# Side-chain changes in a nanobody against an HxlR-type protein

The target is an HTH hxlR-type domain-containing protein from Alphaproteobacteria.

Target sequence: MTDDTYLLVSAELALDDIALIKPVLGKIADKWTILILTVLCPQPARFNELKRRLDGITHKSLADALKRLEREGLITRTVLPTSPIGVEYGISPLGRSLRLPFEELCKWARDHRKELGRF

Starting nanobody, numbered sequentially along the chain: EVQLLESGGGEVQPGGSLRLSCAASGFTSDDHDDSWYRQAPGKQREWVSVITDTGSTYYAESVKGRFTISRDNAKNTLYLQMSSLRAEDTAVYYCVRLDFEDDDGGSITPLYWGQGTLVTVKP

Backbone model:
Amino acid sequence: MTDDTYLLVSAELALDDIALIKPVLGKIADKWTILILTVLCPQPARFNELKRRLDGITHKSLADALKRLEREGLITRTVLPTSPIGVEYGISPLGRSLRLPFEELCKWARDHRKELGRF
Amino acid sequence: EVQLLESGGGEVQPGGSLRLSCAASGFTSDDHDDSWYRQAPGKQREWVSVITDTGSTYYAESVKGRFTISRDNAKNTLYLQMSSLRAEDTAVYYCVRLDFEDDDGGSITPLYWGQGTLVTVKP
Repeated sequence: MTDDTYLLVSAELALDDIALIKPVLGKIADKWTILILTVLCPQPARFNELKRRLDGITHKSLADALKRLEREGLITRTVLPTSPIGVEYGISPLGRSLRLPFEELCKWARDHRKELGRF
Repeated sequence: EVQLLESGGGEVQPGGSLRLSCAASGFTSDDHDDSWYRQAPGKQREWVSVITDTGSTYYAESVKGRFTISRDNAKNTLYLQMSSLRAEDTAVYYCVRLDFEDDDGGSITPLYWGQGTLVTVKP
């Protein structure tokens, strides 16, 4: 998106389009969801690697978030047929499609850090 | 308190079929994975099958194609349909609730075990 093209895309946003993403926004508002997807975007991870990288998350909070994200189709959970049995989490195609929106949101937040610091 | 009670074990001829059931009680969460493990005489316990909270199923290579795990959430009951049974399937079978808490390995740790039900495949 460049100068005027960005504004034209924003002007084309319809209320019906907003209604389609509204349920998703409610679910993404969980404080760990964006961080989990960010960790999984470059490569799959095991549970304890996620717990370690998400500083301060409890076991229960991570387990609950991963179960919800799998039910919503944003991540995958693969059972590894090892002994003992293992698990690996990965980002799904749907979860990966959120990368560009998240990157744009991060850029916007960095560009407006001074104004946002009042929140 | 979580309690798991297996049933349906018994003696069967090679090539026969059995259906194991596991009644679960005492838990208040619906975000769990369930499994069947088995222990043959003189052997270590090994996992046989897993069903996730979303219904995905997984099988050990030794039973793939012969065993089917299923769950009836309304009855809080886990099943293992075993067919084409072989002598090496002789074992005590355990209903297991899994926990995904582990170190960097991501291994699944059994959290709750049933008492076990014996399956004997006669030679």

All structures and binding effects described here are computed predictions, not laboratory measurements.

## Y58M and E101L

Together, Y58M in CDR2 and E101L in CDR3 are expected to hurt. They replace an aromatic ring and a carboxylate with flexible nonpolar groups. Neither this variant nor the starting design can be placed reliably on the target, so contacts offer no explanation. The starting design remains the template, the best design so far and the basis for further changes.

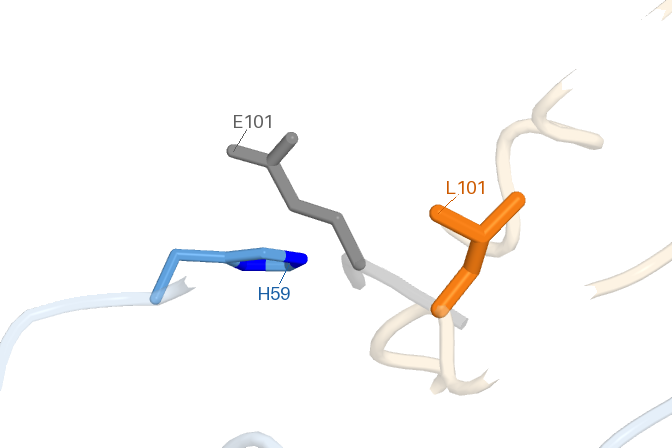
E101L is shown with target H59, with the old side chain in gray, the new one in orange and the target in blue. Only one of the repeated predictions is pictured each time, with dashes for its possible hydrogen bonds; a bond that most other predictions lack is treated as absent in the text.

## E101R

E101R is predicted to be neutral and is not kept. The backbone of the new arginine hydrogen-bonds to target H59. That contact needs no particular side chain, which may be why reversing the charge brings no advantage.

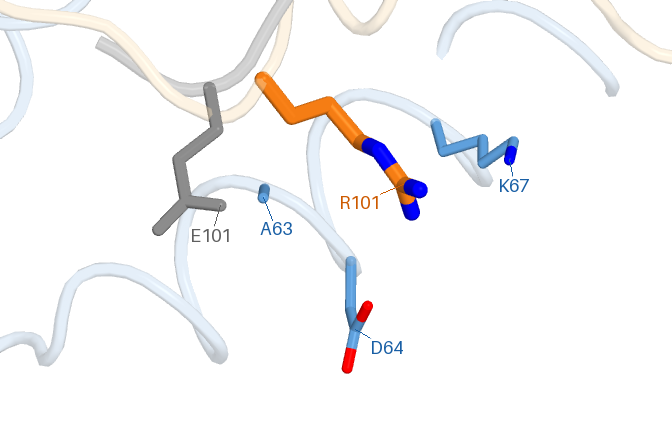
E101R appears with target A63, D64 and K67, the old binder laid onto the new pose.

## G106D

Computed binding goes up with G106D in CDR3, and the nanobody now takes a well-defined position. The aspartate packs against target R46 and N48 and hydrogen-bonds to the backbone of target F47 and N48, as well as to the N48 side chain. Its own backbone bonds to target R46 and to the main chain of V87.

A short carboxylate is well suited to accepting hydrogen bonds from consecutive backbone NH groups, so it probably supplies an anchor that glycine cannot. This variant becomes the template.

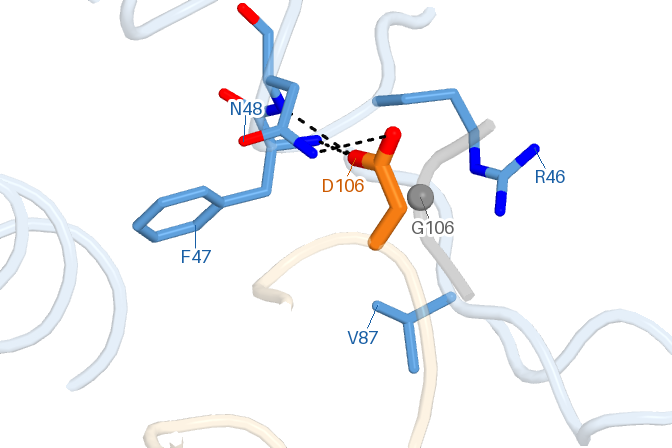
G106D is shown among target R46, F47, N48 and V87.

## F100L and D106S

The variant with F100L and D106S scores below the template. Binder F100, in CDR3, lies against target K67, R77 and Y89, whereas the smaller leucine only grazes R77. Serine preserves the bonds to target R46, F47 and V87 but gives up those to N48, along with the aspartate's packing. Either change could account for the decline.

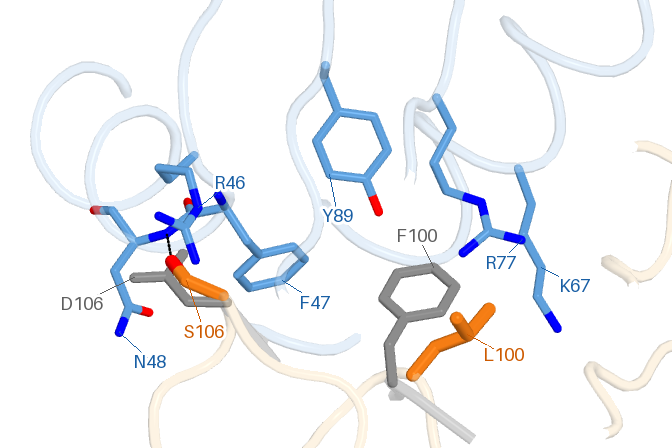
D106S and F100L appear with target R46, F47, N48, K67, R77 and Y89.

## D102E

D102E in CDR3 leaves computed binding about level. Both acids bond to target H59 through their backbone, so side-chain length seems to matter little. A salt bridge appears between binder D53 and target R77 without evident benefit, and the template keeps D102.

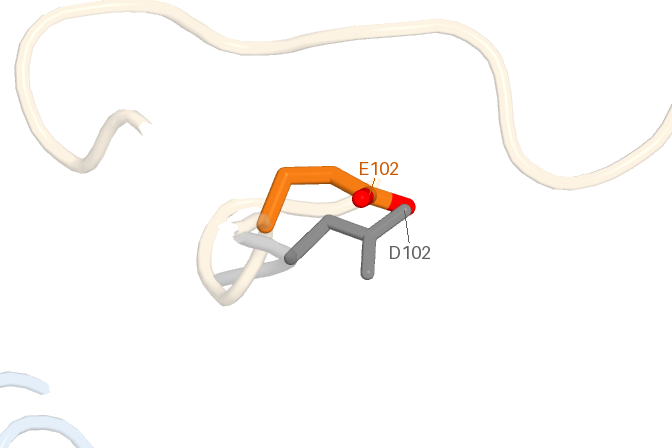
D102E is shown with no target residue close enough to draw.

## G105Y and D106E

Combining G105Y with D106E is predicted to be strongly deleterious. Binder G105 sits lightly against target F47, N48, H59 and V87, and the variant has no dependable placement at all. Tyrosine may be too large for this space, or glutamate's extra methylene may carry the carboxylate past its partners.

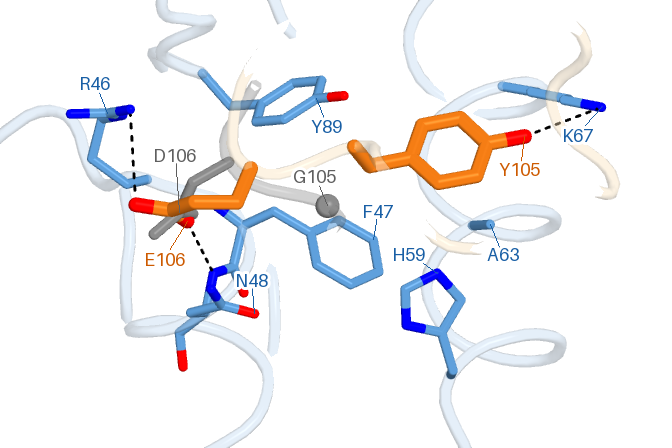
D106E and G105Y are drawn with target residues including R46, F47, N48 and H59.

## V50F and D106F

With V50F in CDR2 and D106F, computed binding goes down sharply. The template's V50 rests on target I85, but the variant's position is too uncertain to assign contacts. Phenylalanine cannot make the side-chain hydrogen bonds of binder D106, a likely cost, although added bulk at position 50 may contribute.

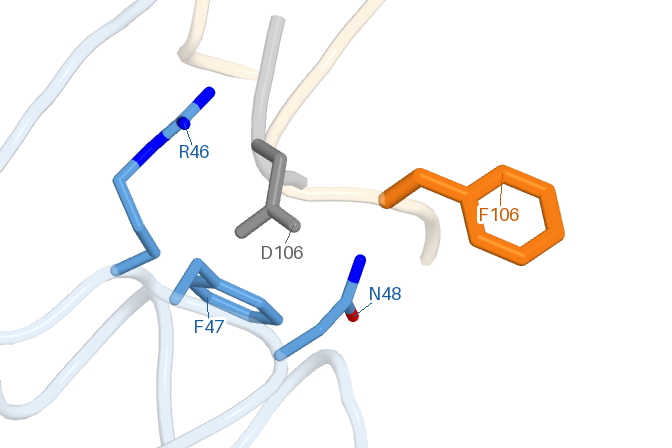
D106F appears with target R46, F47 and N48, the variant laid onto the template's pose.

## G105H and D106I

The pairing of G105H and D106I scores far below the template, again without a credible binding geometry. Isoleucine puts a branched hydrocarbon where the target offers hydrogen-bond donors, and histidine may crowd the neighboring space. Each replacement of binder D106 has come with a second change, so its individual cost is inferred.

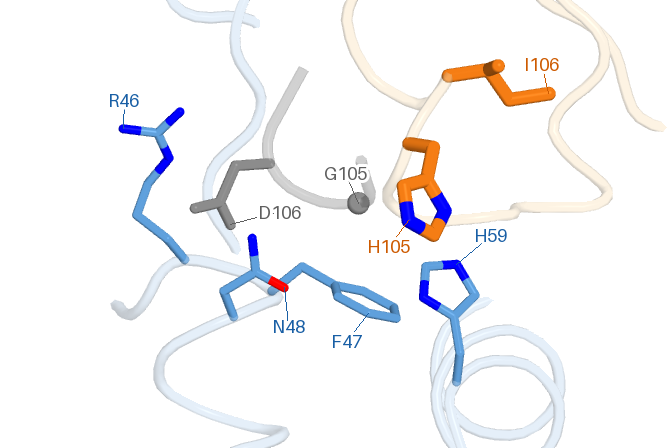
D106I and G105H, laid onto the template's pose, are shown with target R46, F47, N48 and H59.

## D104N and S107Y

D104N and S107Y, both in CDR3, are together expected to help. Where binder D104 only skims target N48, asparagine hydrogen-bonds to it through both side chain and backbone. Tyrosine extends the serine's contact with target P84 to I85 and G86, giving this stretch a broad ring to pack against. Elsewhere, binder L98 meets target I85, while binder F100 leaves target Y89.

Both changes plausibly contribute, and both enter the template.

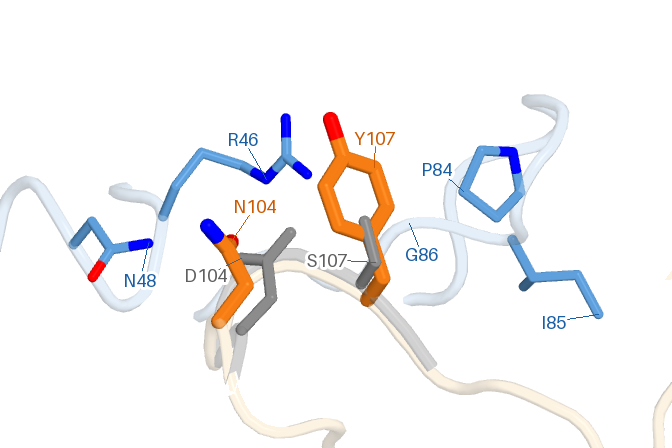
S107Y and D104N appear with target R46, N48, P84, I85 and G86.

## I108T

I108T is expected to hurt severely. This CDR3 isoleucine packs against target I85 and V87 and shares a main-chain hydrogen bond with I85. Threonine loses all of this, making only a glancing contact with target P84, and binder N104 loses a hydrogen bond to target N48. A smaller, polar side chain apparently cannot hold the loop on this hydrophobic patch.

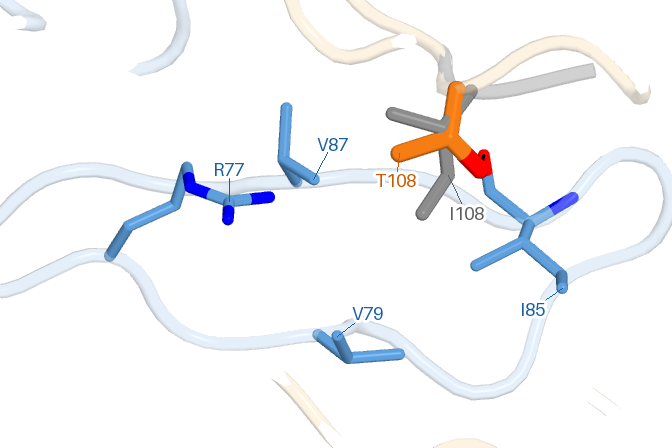
I108T is shown with target R77, V79, I85 and V87.

## T52L and G105D

The variant carrying T52L and G105D scores above the template and replaces it. In CDR2, leucine turns threonine's marginal contact with target R77 and V79 into real packing. Binder D105 fits against target F47 and H59 and hydrogen-bonds to the histidine, suggesting room for a compact polar group. Binder T54 also gains contact with target E70, while binder F100 and Y107 lose their packing with target K67 and I85, respectively.

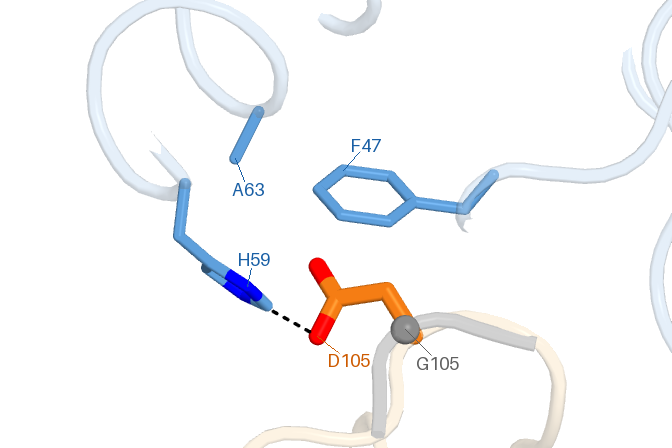
G105D appears with target F47, H59 and A63.

## D105G

The reversion D105G is predicted to be deleterious. Glycine forfeits the hydrogen bond to target H59 and the close fit against F47 and H59. Binder F100 and Y107 recover their contacts with target K67 and I85, apparently without compensating. Because binder L52 stays in place, this variant isolates a contribution from D105, which is retained.

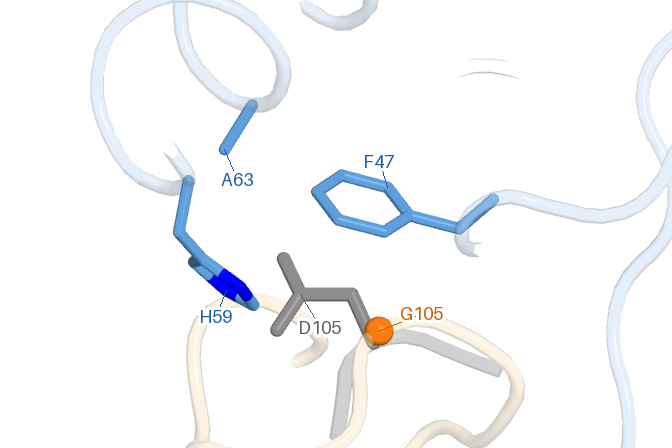
D105G is shown with target F47, H59 and A63.

## D53Y

D53Y in CDR2 scores level with the template and is not adopted. Aspartate forms salt bridges with target K67 and R77 but lies near the like charge of E70. Tyrosine instead leans on target E70 and R71. New packing and relief from repulsion may roughly offset the lost salt bridges.

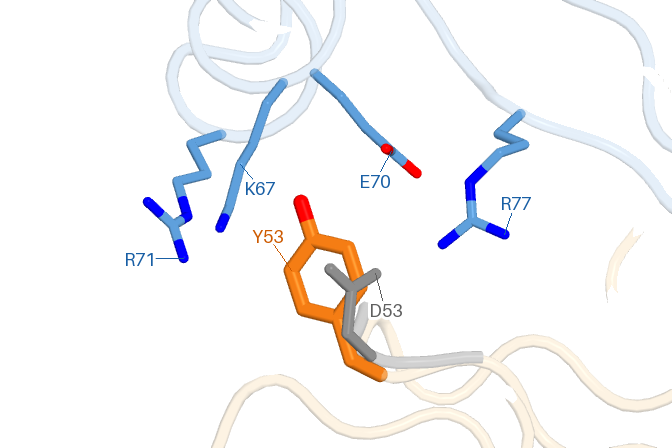
D53Y appears among target K67, E70, R71 and R77.

## Y107E

Computed binding goes down steeply with Y107E. Glutamate still meets target P84 but no longer covers G86, while binder F100 gains contact with target V87. These modest shifts do not fully explain so large an effect. One possibility is the cost of stripping water from a carboxylate against an uncharged surface.

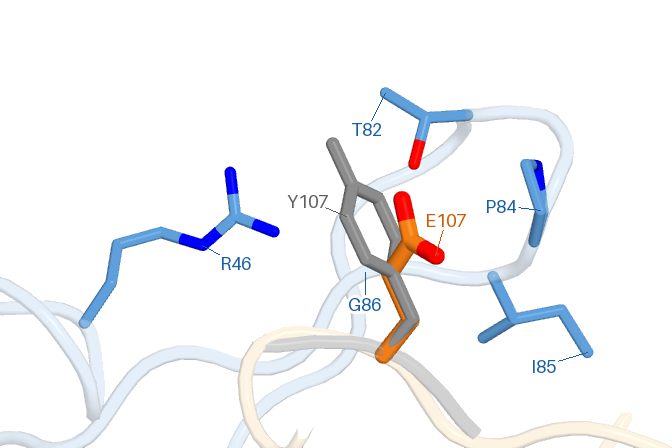
Y107E is drawn with target R46, T82, P84, I85 and G86.

## V50W and I108V

Jointly, V50W and I108V are predicted to be highly deleterious. Binder V50 now only brushes target V79 and I85, whereas tryptophan presses against R77, V79 and V87. Valine at 108 keeps its contacts with target I85 but falls short of V87.

Although binder Y58 gains a hydrogen bond to target E70, the binder's framework residue W47 loses target P81 and T82, and binder L52 loses target V79. The large indole may displace its neighbors, but its effect cannot be separated from the shortening at 108.

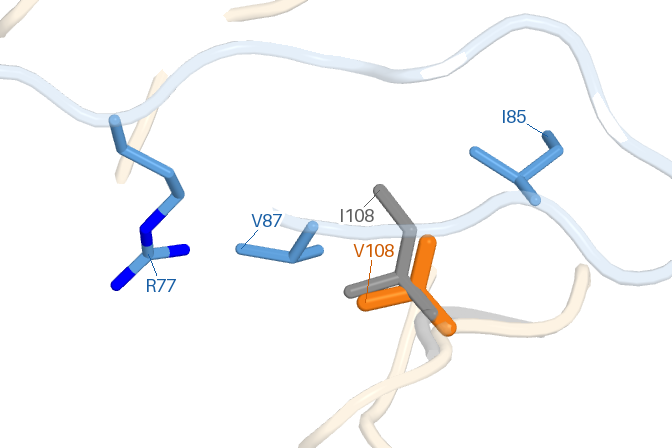
I108V appears with target R77, I85 and V87.

## D105G and I108Y

D105G with I108Y is expected to hurt. Tyrosine preserves the isoleucine's contacts with target I85 and V87 and adds a hydrogen bond to R77, while glycine again gives up the bond to target H59. Binder E101 gains a salt bridge to target K67, but binder L52 and T54 part from target R77 and E70, respectively. Since D105G scores below the template by itself, the tyrosine's own effect is unresolved. Neither change is kept.

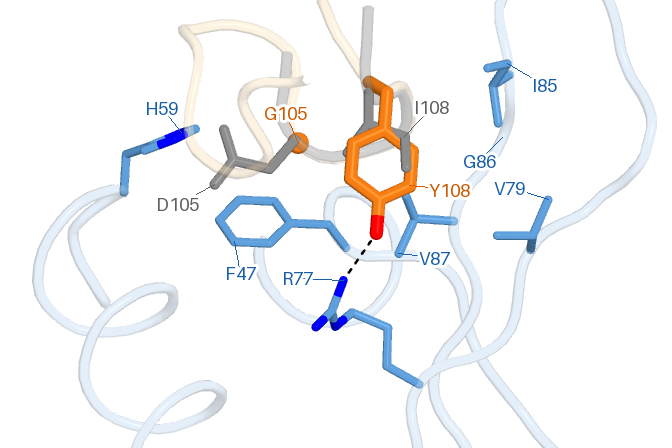
I108Y and D105G are shown with target residues including F47, H59, R77, I85 and V87.

## The final design and what the target favors

The best design carries T52L, D104N, G105D, G106D and S107Y. It scores far above the start and has a confidently predicted interface.

Final sequence: EVQLLESGGGEVQPGGSLRLSCAASGFTSDDHDDSWYRQAPGKQREWVSVILDTGSTYYAESVKGRFTISRDNAKNTLYLQMSSLRAEDTAVYYCVRLDFEDDNDDYITPLYWGQGTLVTVKP

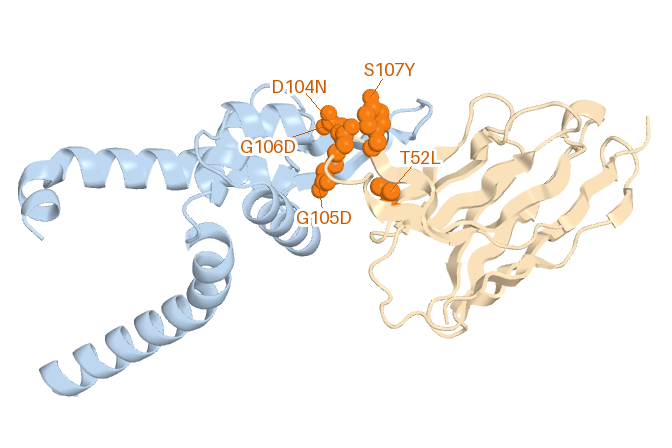
The whole complex shows the target in pale blue, the binder in pale orange and the side chains that differ from the start as orange spheres.

The predictions favor an interface carried by binder positions 104 to 108. Its polar half suits short hydrogen-bonding side chains: D106 for the backbone of target F47 and N48, D105 for target H59, and probably N104 for target N48. The other half suits an aromatic residue at 107, over target P84 and G86, and a substantial hydrophobic residue at 108, against target I85 and V87.

Around this core, binder Y37, W47 and L98 pack against target I85, and binder L52 and F100 against target R77. Binder D33 and D53 form salt bridges to that arginine, though position 53 also tolerates tyrosine.

Single changes argue against glycine at 105, glutamate at 107 and threonine at 108. With less certainty, paired changes argue against replacing D106 or placing bulky rings at 50 or 105.